# Tracing a nanobody interface on an HPt domain

The target was an HPt domain-containing protein from the Bacteroidota/Chlorobiota group, and the binder was a 122-residue nanobody, numbered sequentially along its chain.

Target sequence: MKTPYNYKFINTEYLYGVSENNDFLKKIFSLFKEQVQTLKKELPEFLNTKNYEDLAELIHKAKSSISIFGMTEQAESLKLLEKDIRNSLNPETYKDRIFDFISDCENAVSEIKILENTLS

Starting nanobody: EVQLQASGGGLVQAGGSLRLSCAASGSSILVFSMAWYRQSPGKERELVAKSSGGSTEYADSVKGRFTISNDAAKNTVDLQMNSLKPEDTAVYYCNAEVAIIIGGWLTMEDVWGQGTQVTVSS

Co-folded model of the target and the binder:
């Protein structure tokens, strides 16, 4: 097998190991791209309005979604962030952690577009 | 909704063999892993064997005696149990990790089958 493109954000070994259905893969890729647009809009909005309950809930959902793509470092970061938010800890750190996560999601979308080009 | 259907348990003499089978069914599912767990009375449920991403994992107590195999096209997993011992007596549970869409969100879920009794007599 030839050396694959060096994916830094998504785990293609994880995805290839479970997927024989390219049509379903394309569907979940499209859904994830839409979810990232929602995250980019709503995470900053909930943070800026100090709506911490909705912020924690959205982070919880995002954690589950990115796990599908094997984004384990980002999932661990969201787990810790969710815990801090629900316990009212370290609020001065939330902005950078959220925007770092959004940046990682944008990079993951770019890698998904590369992976899509390898599918029939 | 995802459902797991397990079969193949029963009573067997020590040294004998059994084969367990489990099938995952549901519309528009992506199965990430399938596994067998077991639980003896008064003990916690423990992993026996797991198949995910082309790799397999076994509990130390069953290595060399049990073999997990999967058919991704059918979303099935089998557990071949050879050289059975009385200590293998337990209820065996099938488990799958699946990706589903809940409320517009892509979510990983654990799904469990009903247990099947395996009894190994001496």
């Amino acid at each position: 097998m030839k050396t694959p493109y060096n994916y830094k954000f998504i785990n293609t070994e994880y995805l290839y190991g479970v997927s024989e259905n390219n049509d379903f893969l394309k569907k979940i890729f499209s859904l994830f791209k839409e979810q990232v647009q929602t995250l980019k809009k709503e995470l900053p909005e909930f943070l800026n309005t100090k709506n911490y309950e909705d912020l924690a809930e959205l982070i919880h959902k995002a954690k589950s979604s990115i796990s599908i793509f094997g984004m384990t470092e980002q999932a661990e970061s969201l787990k810790l962030l969710e815990k801090d938010i629900r316990n009212s800890l370290n609020p001065e750190t939330y902005k950078d952690r959220i925007f770092d996560f959004i940046s990682d999601c944008e990079n993951a979308v770019s890698e998904i577009k590369i992976l899509e080009n390898t599918l029939s | 909704e995802v459902q797991l259907q397990a079969s193949g348990g029963g009573l067997v003499q020590a040294g004998g063999s059994l084969r367990l089978s489990c099938a995952a069914s549901g519309s528009s599912i992506l199965v990430f892993s399938m596994a067998w767990y077991r639980q003896s009375p008064g003990k916690e449920r423990e992993l026996v064997a797991k198949s995910s991403g082309g790799s397999t994992e076994y509990a130390d107590s069953v290595k060399g005696r049990f073999t997990i195999s999967n058919d991704a096209a059918k979303n099935t997993v089998d557990l071949q149990m050879n050289s059975l011992k009385p200590e293998d007596t337990a209820v065996y549970y099938c488990n799958a990790e699946v990706a589903i869409i809940i409320g517009g969100w892509l979510t990983m879920e654990d799904v469990w089958g009903q247990g099947t009794q395996v009894t190994v007599s001496s």

The starting design had no reliably modelled position on the target. Each candidate was made from the best design so far, called the incumbent, and compared with it. All structures and effects described here are computed predictions, untested by experiment.

## Candidate 1: L30R/G53P/M108R

L30R/G53P/M108R left predicted affinity essentially unchanged. The substitutions put positive charges in CDR1 and CDR3 and a rigid proline in CDR2. Neither version settled convincingly on the target, so no contacts could be compared, and the starting design remained the incumbent.

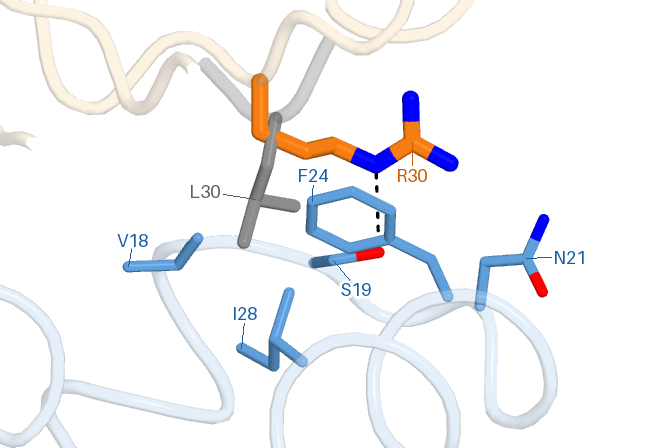
L30R near target Val18, Ser19 and Phe24, with the old side chain in gray, the new one in orange and target residues in blue. Throughout, dashed lines are the polar contacts of just the one model drawn; some don't hold up in repeat predictions, and the text doesn't count them.

## Candidate 2: S28P/I29F/I100M

S28P/I29F/I100M brought a predicted gain and became the incumbent. The nanobody now had a defined pose: its CDR1 Pro28 rested against target Phe24, its Phe29 grazed the same ring, and its CDR3 Met100 made no lasting contact. Proline offers a nonpolar surface and restrains a loop, which may have helped, but no substitution was tried alone.

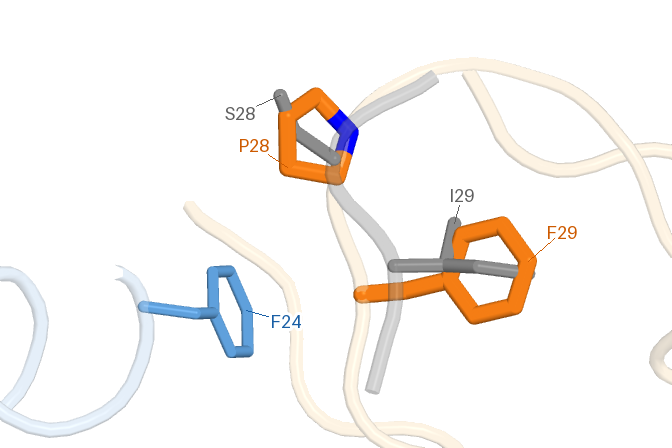
S28P and I29F beside target Phe24.

## Candidate 3: W105L

With W105L, the modelled interaction got weaker. The incumbent's CDR3 Trp105 had packed against target Gln35, Leu39, Leu58 and Lys61, whereas the leucine variant had no reliable pose. Leucine is also hydrophobic, so this site probably needed the reach and broad face of the indole ring.

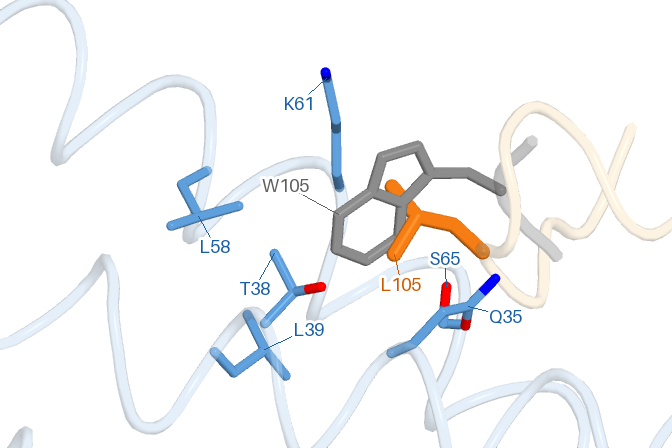
W105L laid onto the earlier design's pose, among target Gln35, Leu39, Leu58 and Lys61.

## Candidate 4: F29Y/L30F/L106I

Predicted affinity decreased with F29Y/L30F/L106I, and the pose became uncertain. Binder Phe29 had been peripheral, but Leu30 had lain against target Val18, Ser19 and Phe24. Binder Leu106 had nestled among target Ile28, Leu31, Ile68 and Phe69, its backbone hydrogen-bonded to Ser65. Both leucine replacements stayed hydrophobic, suggesting that shape mattered, though the cause was not isolated.

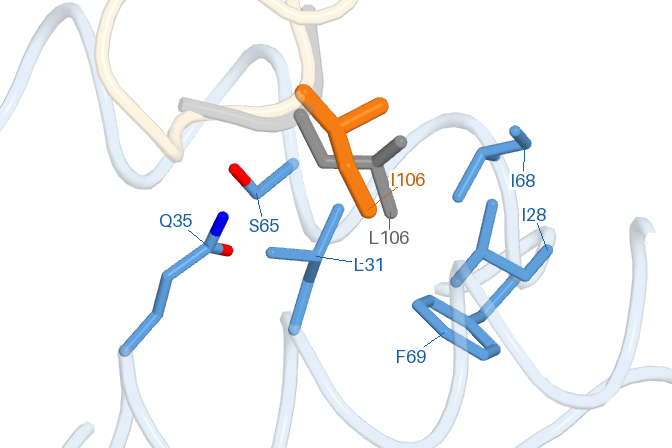
L106I among target Ile28, Leu31, Ser65, Ile68 and Phe69.

## Candidate 5: F29E/L30V/F32I

F29E/L30V/F32I made little predicted difference and was not kept. Binder Glu29 only brushed target Phe24, as its predecessor had. The shorter Val30 held target Phe24 but lost Val18 and Ser19, while binder Ile32 kept target Tyr14 and Ile68 and picked up Val18. The two CDR1 side chains may have compensated for each other.

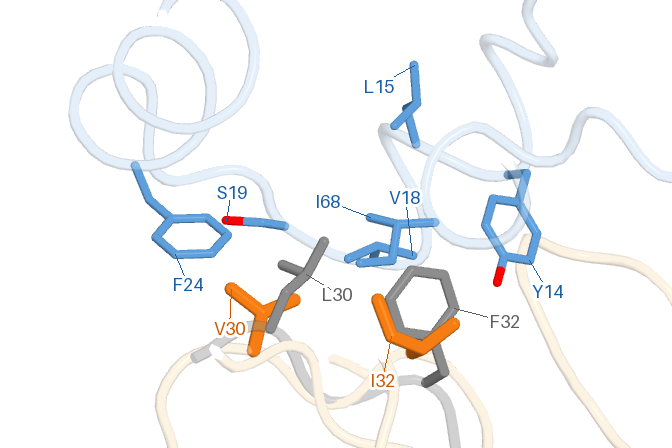
F32I and L30V near target Tyr14, Val18, Phe24 and Ile68.

## Candidate 6: P28A/L30D/I101Q/L106F

P28A/L30D/I101Q/L106F caused a large predicted loss, leaving no dependable pose. Binder Pro28 and Leu30 had both covered target Phe24, and Ile101 had touched target Leu31. Aspartate and glutamine are poor partners for such nonpolar surfaces, and phenylalanine may have crowded the site of binder Leu106. Any of these substitutions could have contributed.

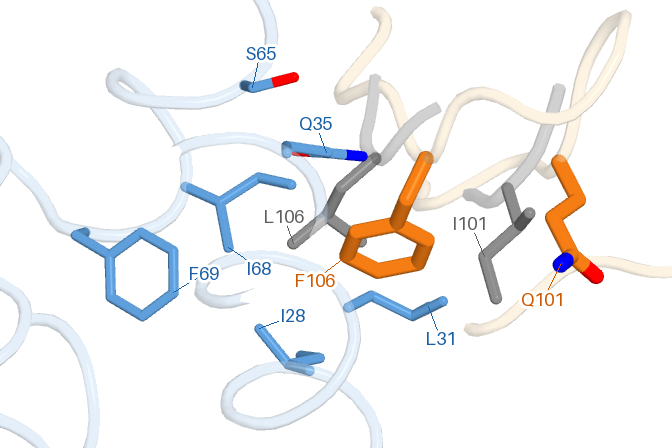
L106F and I101Q near target Ile28, Leu31 and Ile68.

## Candidate 7: P28S/V31T/M100V/M108R

P28S/V31T/M100V/M108R was predicted to bind about as tightly as the incumbent, which stayed. Binder Ser28 loosened the contact with target Phe24, Thr31 still skimmed target Val18, and Val100 remained unengaged. Like methionine, binder Arg108 packed against target Ser67 and Ile68 and made a backbone hydrogen bond to Ser64. It also hydrogen-bonded to target Tyr14, without a net benefit in this combination.

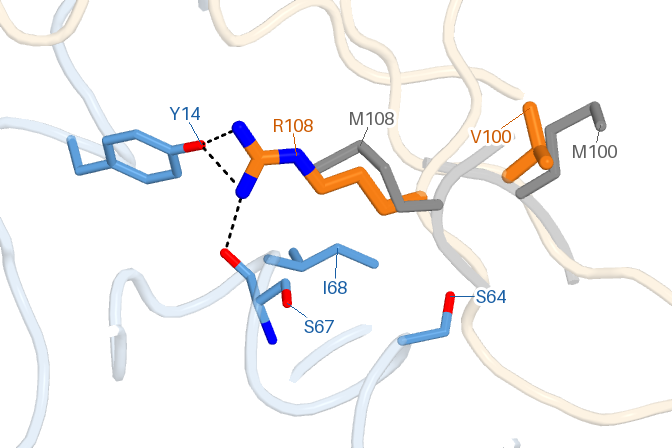
M108R and M100V, with target Tyr14, Ser64, Ser67 and Ile68.

## Candidate 8: F32L/G104I/T107V

The modelled interaction held steady with F32L/G104I/T107V, so nothing was carried forward. Binder Leu32 kept target Ile68 but lost Tyr14. Binder Ile104 preserved glycine's backbone hydrogen bond to target Gln35 and added packing against Glu34 and Gln35. Binder Val107 gave up threonine's faint contact with target Ser64 and Ile68. These small shifts may have cancelled.

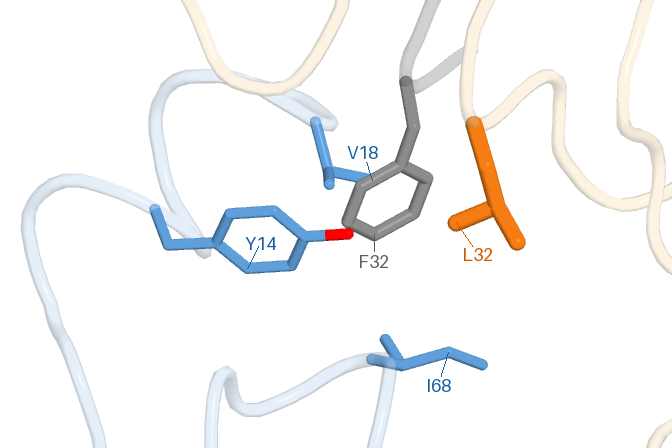
F32L beside target Tyr14, Val18 and Ile68.

## Candidate 9: G53Y/G54R/T107W/M108R

G53Y/G54R/T107W/M108R produced a large predicted gain and became the incumbent. In CDR2, Tyr53 reached target Gly17, whose lack of a side chain leaves room for a ring, while Arg54 found no stable partner. In CDR3, Trp107 spread across target His60, Lys61 and Ser64, where threonine had hardly reached the surface. Binder Arg108 kept the backbone bond to target Ser64, packed against Tyr14 and Ser67, and hydrogen-bonded to the Ser67 backbone.

Nearby, binder Ile101 met target Lys27, and the backbone bond to target Gln35 passed from binder Gly104 to Leu106. The added aromatic packing was a plausible source of the gain, but this candidate could not apportion credit.

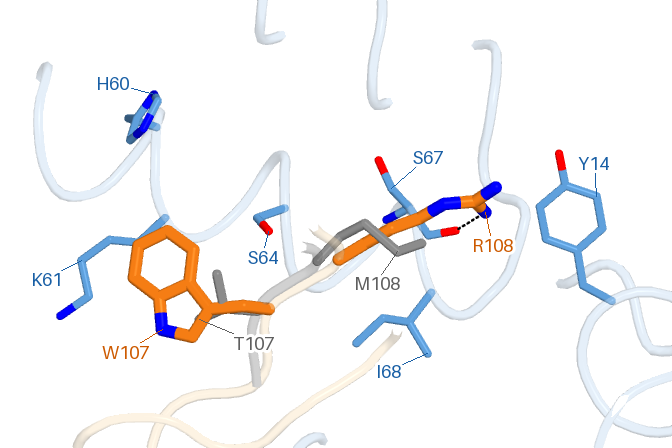
M108R and T107W against target Tyr14, His60, Lys61, Ser64 and Ser67.

## Candidate 10: P28S/F29L/E97D/R108Q

Predicted affinity fell sharply with P28S/F29L/E97D/R108Q, and the nanobody could no longer be placed with confidence. Binder Pro28 and, marginally, Phe29 had contacted target Phe24, while Glu97 had no persistent partner. The shorter, neutral Gln108 may have failed to reproduce arginine's contacts with target Tyr14 and Ser67, although its effect could not be separated.

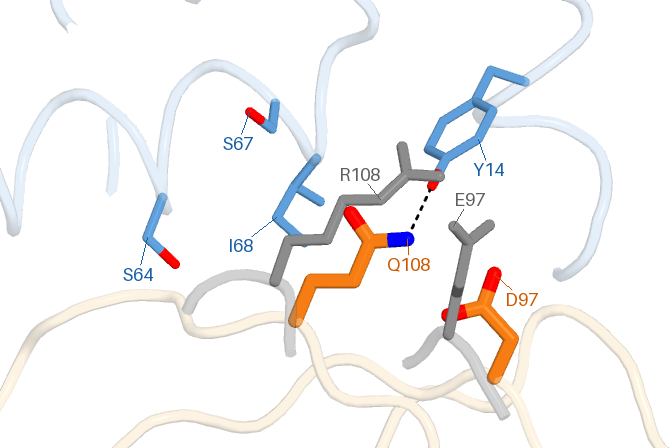
R108Q and E97D, with target Tyr14, Ser64, Ser67 and Ile68.

## Candidate 11: F32L/W107G/R108M

F32L/W107G/R108M was predicted to bind much more weakly. Binder Leu32 lost target Ile68, and Gly107 abandoned target His60 and Lys61, only grazing Ser64, Ser65 and Ile68. Binder Met108 still bonded to target Ser64 through its backbone but lost Tyr14 and the hydrogen bond to Ser67. Unchanged binder Leu106 also let go of target Gln35, suggesting a wider loosening of CDR3.

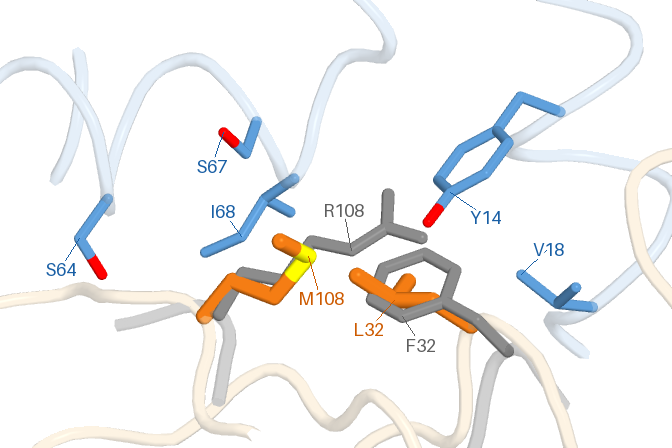
R108M and F32L near target Tyr14, Val18, Ser64, Ser67 and Ile68.

## Candidate 12: W107N

W107N alone gave a large predicted loss. Asparagine formed a hydrogen bond to target Ser64 but surrendered tryptophan's packing across His60, Lys61 and Ser64. Binder Leu106 and Arg108 lost their bonds to target Gln35 and Ser67, respectively, and binder Leu30 left target Ser19. The indole therefore seemed both to cover the surface and to steady its neighbours, which a small polar group could not do.

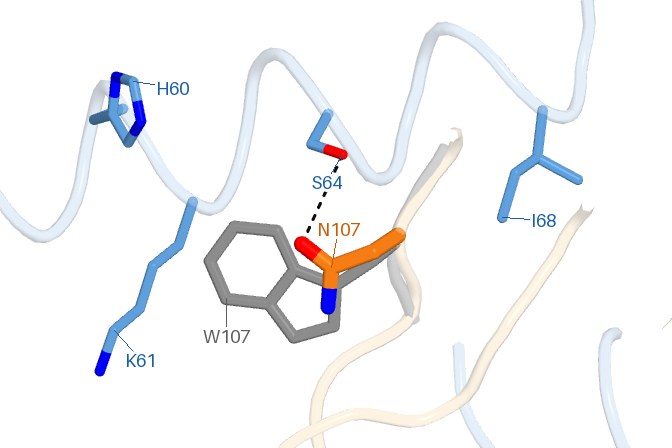
W107N beside target His60, Lys61 and Ser64.

## Candidate 13: F32Y/L106Y/R108N

The modelled interaction got much weaker with F32Y/L106Y/R108N, and no clear pose survived. Binder Leu106 had filled a site formed by target Ile28, Leu31, Phe32, Gln35, Ser65 and Ile68, where a bulky, polar-tipped tyrosine probably fitted badly. The other substitutions added a hydroxyl to binder Phe32, which had faced target Tyr14, Val18 and Ile68, and shortened position 108, so the blame remained shared.

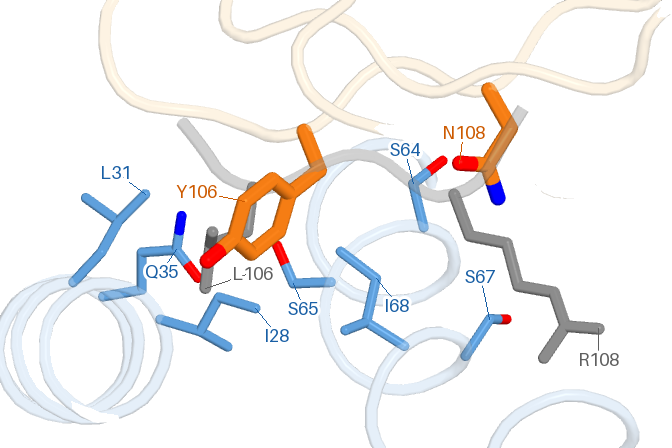
L106Y and R108N near target Ile28, Leu31, Gln35, Ser64 and Ser67.

## Candidate 14: F32Y/G104K/R108W

F32Y/G104K/R108W greatly decreased predicted affinity, and its placement was unresolved. Binder Gly104 had lightly touched target Leu31 and Gln35, and lysine brought bulk and charge there. Tryptophan at binder position 108 may have been too rigid to follow arginine's path to target Ser67. F32Y was shared with the previous candidate, making it suspect without proving it responsible.

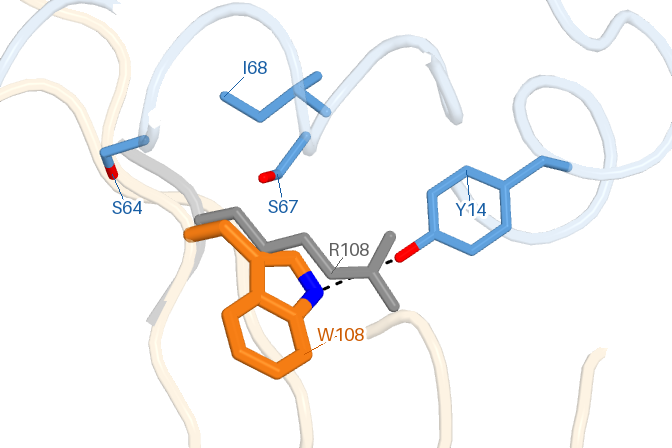
R108W beside target Tyr14, Ser64, Ser67 and Ile68.

## Candidate 15: V31L/A99I/L106V

A large predicted loss followed V31L/A99I/L106V. Binder Leu31 lost valine's slight contact with target Val18, and Ile99 touched target Ile68 as alanine had. Binder Val106 retained target Ile28, Leu31 and Ile68, with backbone bonds to Ser64 and Ser65, but no longer reached Phe32 or Gln35. Valine probably underfilled the site. Binder Tyr53 also left target Gly17 and binder Phe32 left target Ile68, while new contacts with target Asn21 and Gln35 apparently did not compensate.

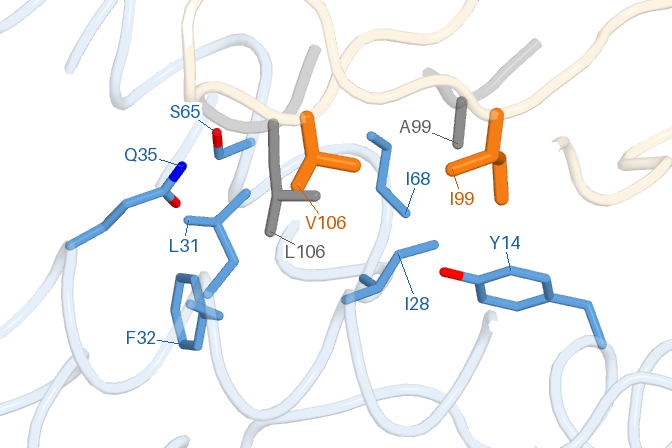
L106V and A99I among target Ile28, Leu31, Phe32, Gln35 and Ile68.

## Candidate 16: E97D

With E97D, predicted affinity increased, and this candidate became the incumbent. The CDR3 side chain kept its negative charge and became one methylene shorter. Neither residue steadily touched the target, so the contacts did not explain the gain. The same substitution had been part of candidate 10, where its companions may have masked a benefit.

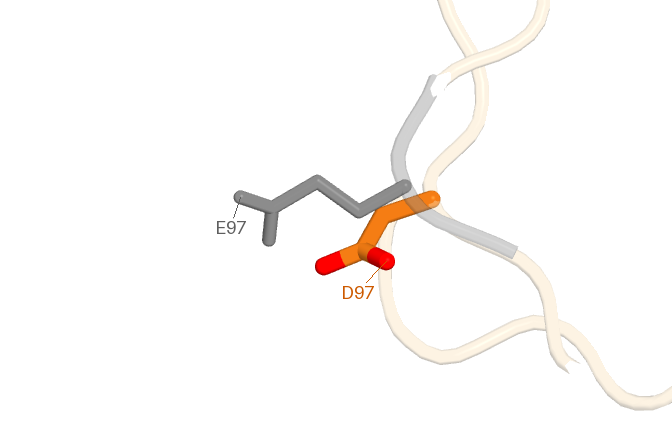
E97D, with no target residue close enough to be drawn.

## Candidate 17: F32H/Y53P/S55G/W107T

F32H/Y53P/S55G/W107T was predicted to bind far more weakly. Binder His32 kept target Tyr14 and exchanged Ile68 for Gly17 and Val18, Pro53 still met target Gly17, and Gly55 stayed out of contact. Binder Thr107 lost tryptophan's packing on target Lys61 and Ser64, echoing the cost of W107N. Binder Pro28 and Ile101 also left target Phe24, and Trp105 lost its bond to the target Lys61 backbone. A new salt bridge from binder Arg54 to target Glu13 and a hydrogen bond from binder Asp97 to target Tyr14 did not rescue the design.

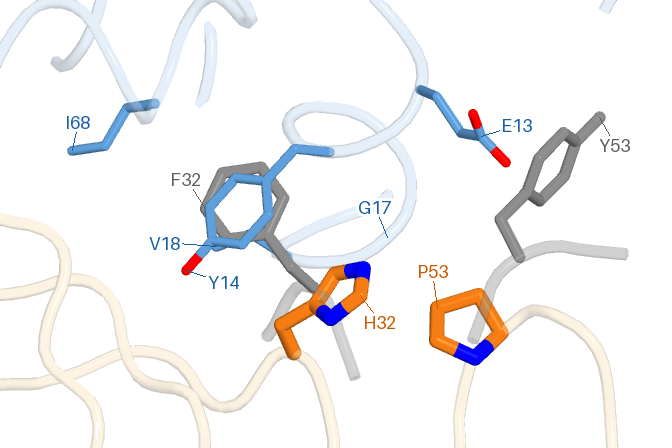
F32H and Y53P near target Glu13, Tyr14, Gly17, Val18 and Ile68.

## The final design and what the target wants

Candidate 16 was the best overall, carrying S28P/I29F/G53Y/G54R/E97D/I100M/T107W/M108R. It had a confidently modelled interface and was predicted to bind far more tightly than the starting design.

Final nanobody: EVQLQASGGGLVQAGGSLRLSCAASGSPFLVFSMAWYRQSPGKERELVAKSSYRSTEYADSVKGRFTISNDAAKNTVDLQMNSLKPEDTAVYYCNADVAMIIGGWLWREDVWGQGTQVTVSS

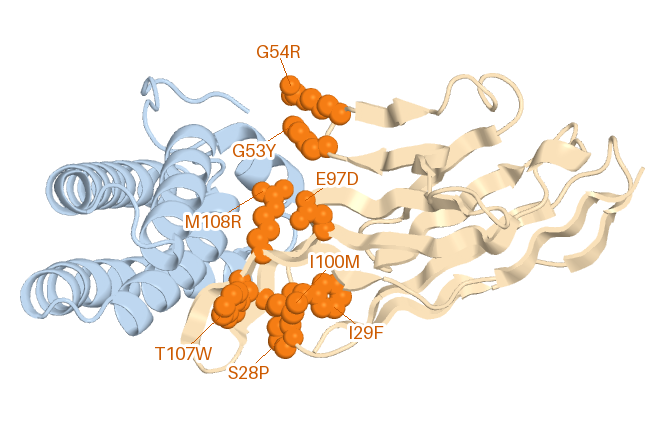
The final complex, with the target in pale blue, the binder in pale orange and side chains that differ from the start as orange spheres.

The predictions favored a CDR3 core at binder positions 105 to 108, lying against the target's helices. Trp105 packed against target Gln35, Leu58 and Lys61 and hydrogen-bonded to Ser65 and the Lys61 backbone, while Trp107 covered target Lys61 and Ser64. Single substitutions supported keeping both large rings. Between them, Leu106 fitted among target Ile28, Leu31, Phe32 and Ile68, with backbone bonds to Gln35 and Ser65. Every candidate that replaced it lost ground, though always with other substitutions present. Position 108 appeared to suit a long, flexible side chain, with arginine reaching target Tyr14, Ser67 and Ile68.

Around this core, the models favored nonpolar cover: binder Pro28, Leu30 and Ile101 on target Phe24, binder Phe32 and Ala99 on target Ile68, and binder Tyr53 over target Gly17. Aspartate was preferred to glutamate at binder position 97 for reasons that remained unclear. The predictions argued against shrinking either tryptophan or trading broad packing for isolated polar bonds and, less firmly, against reshaping binder Leu106 or putting polar groups on the hydrophobic patch.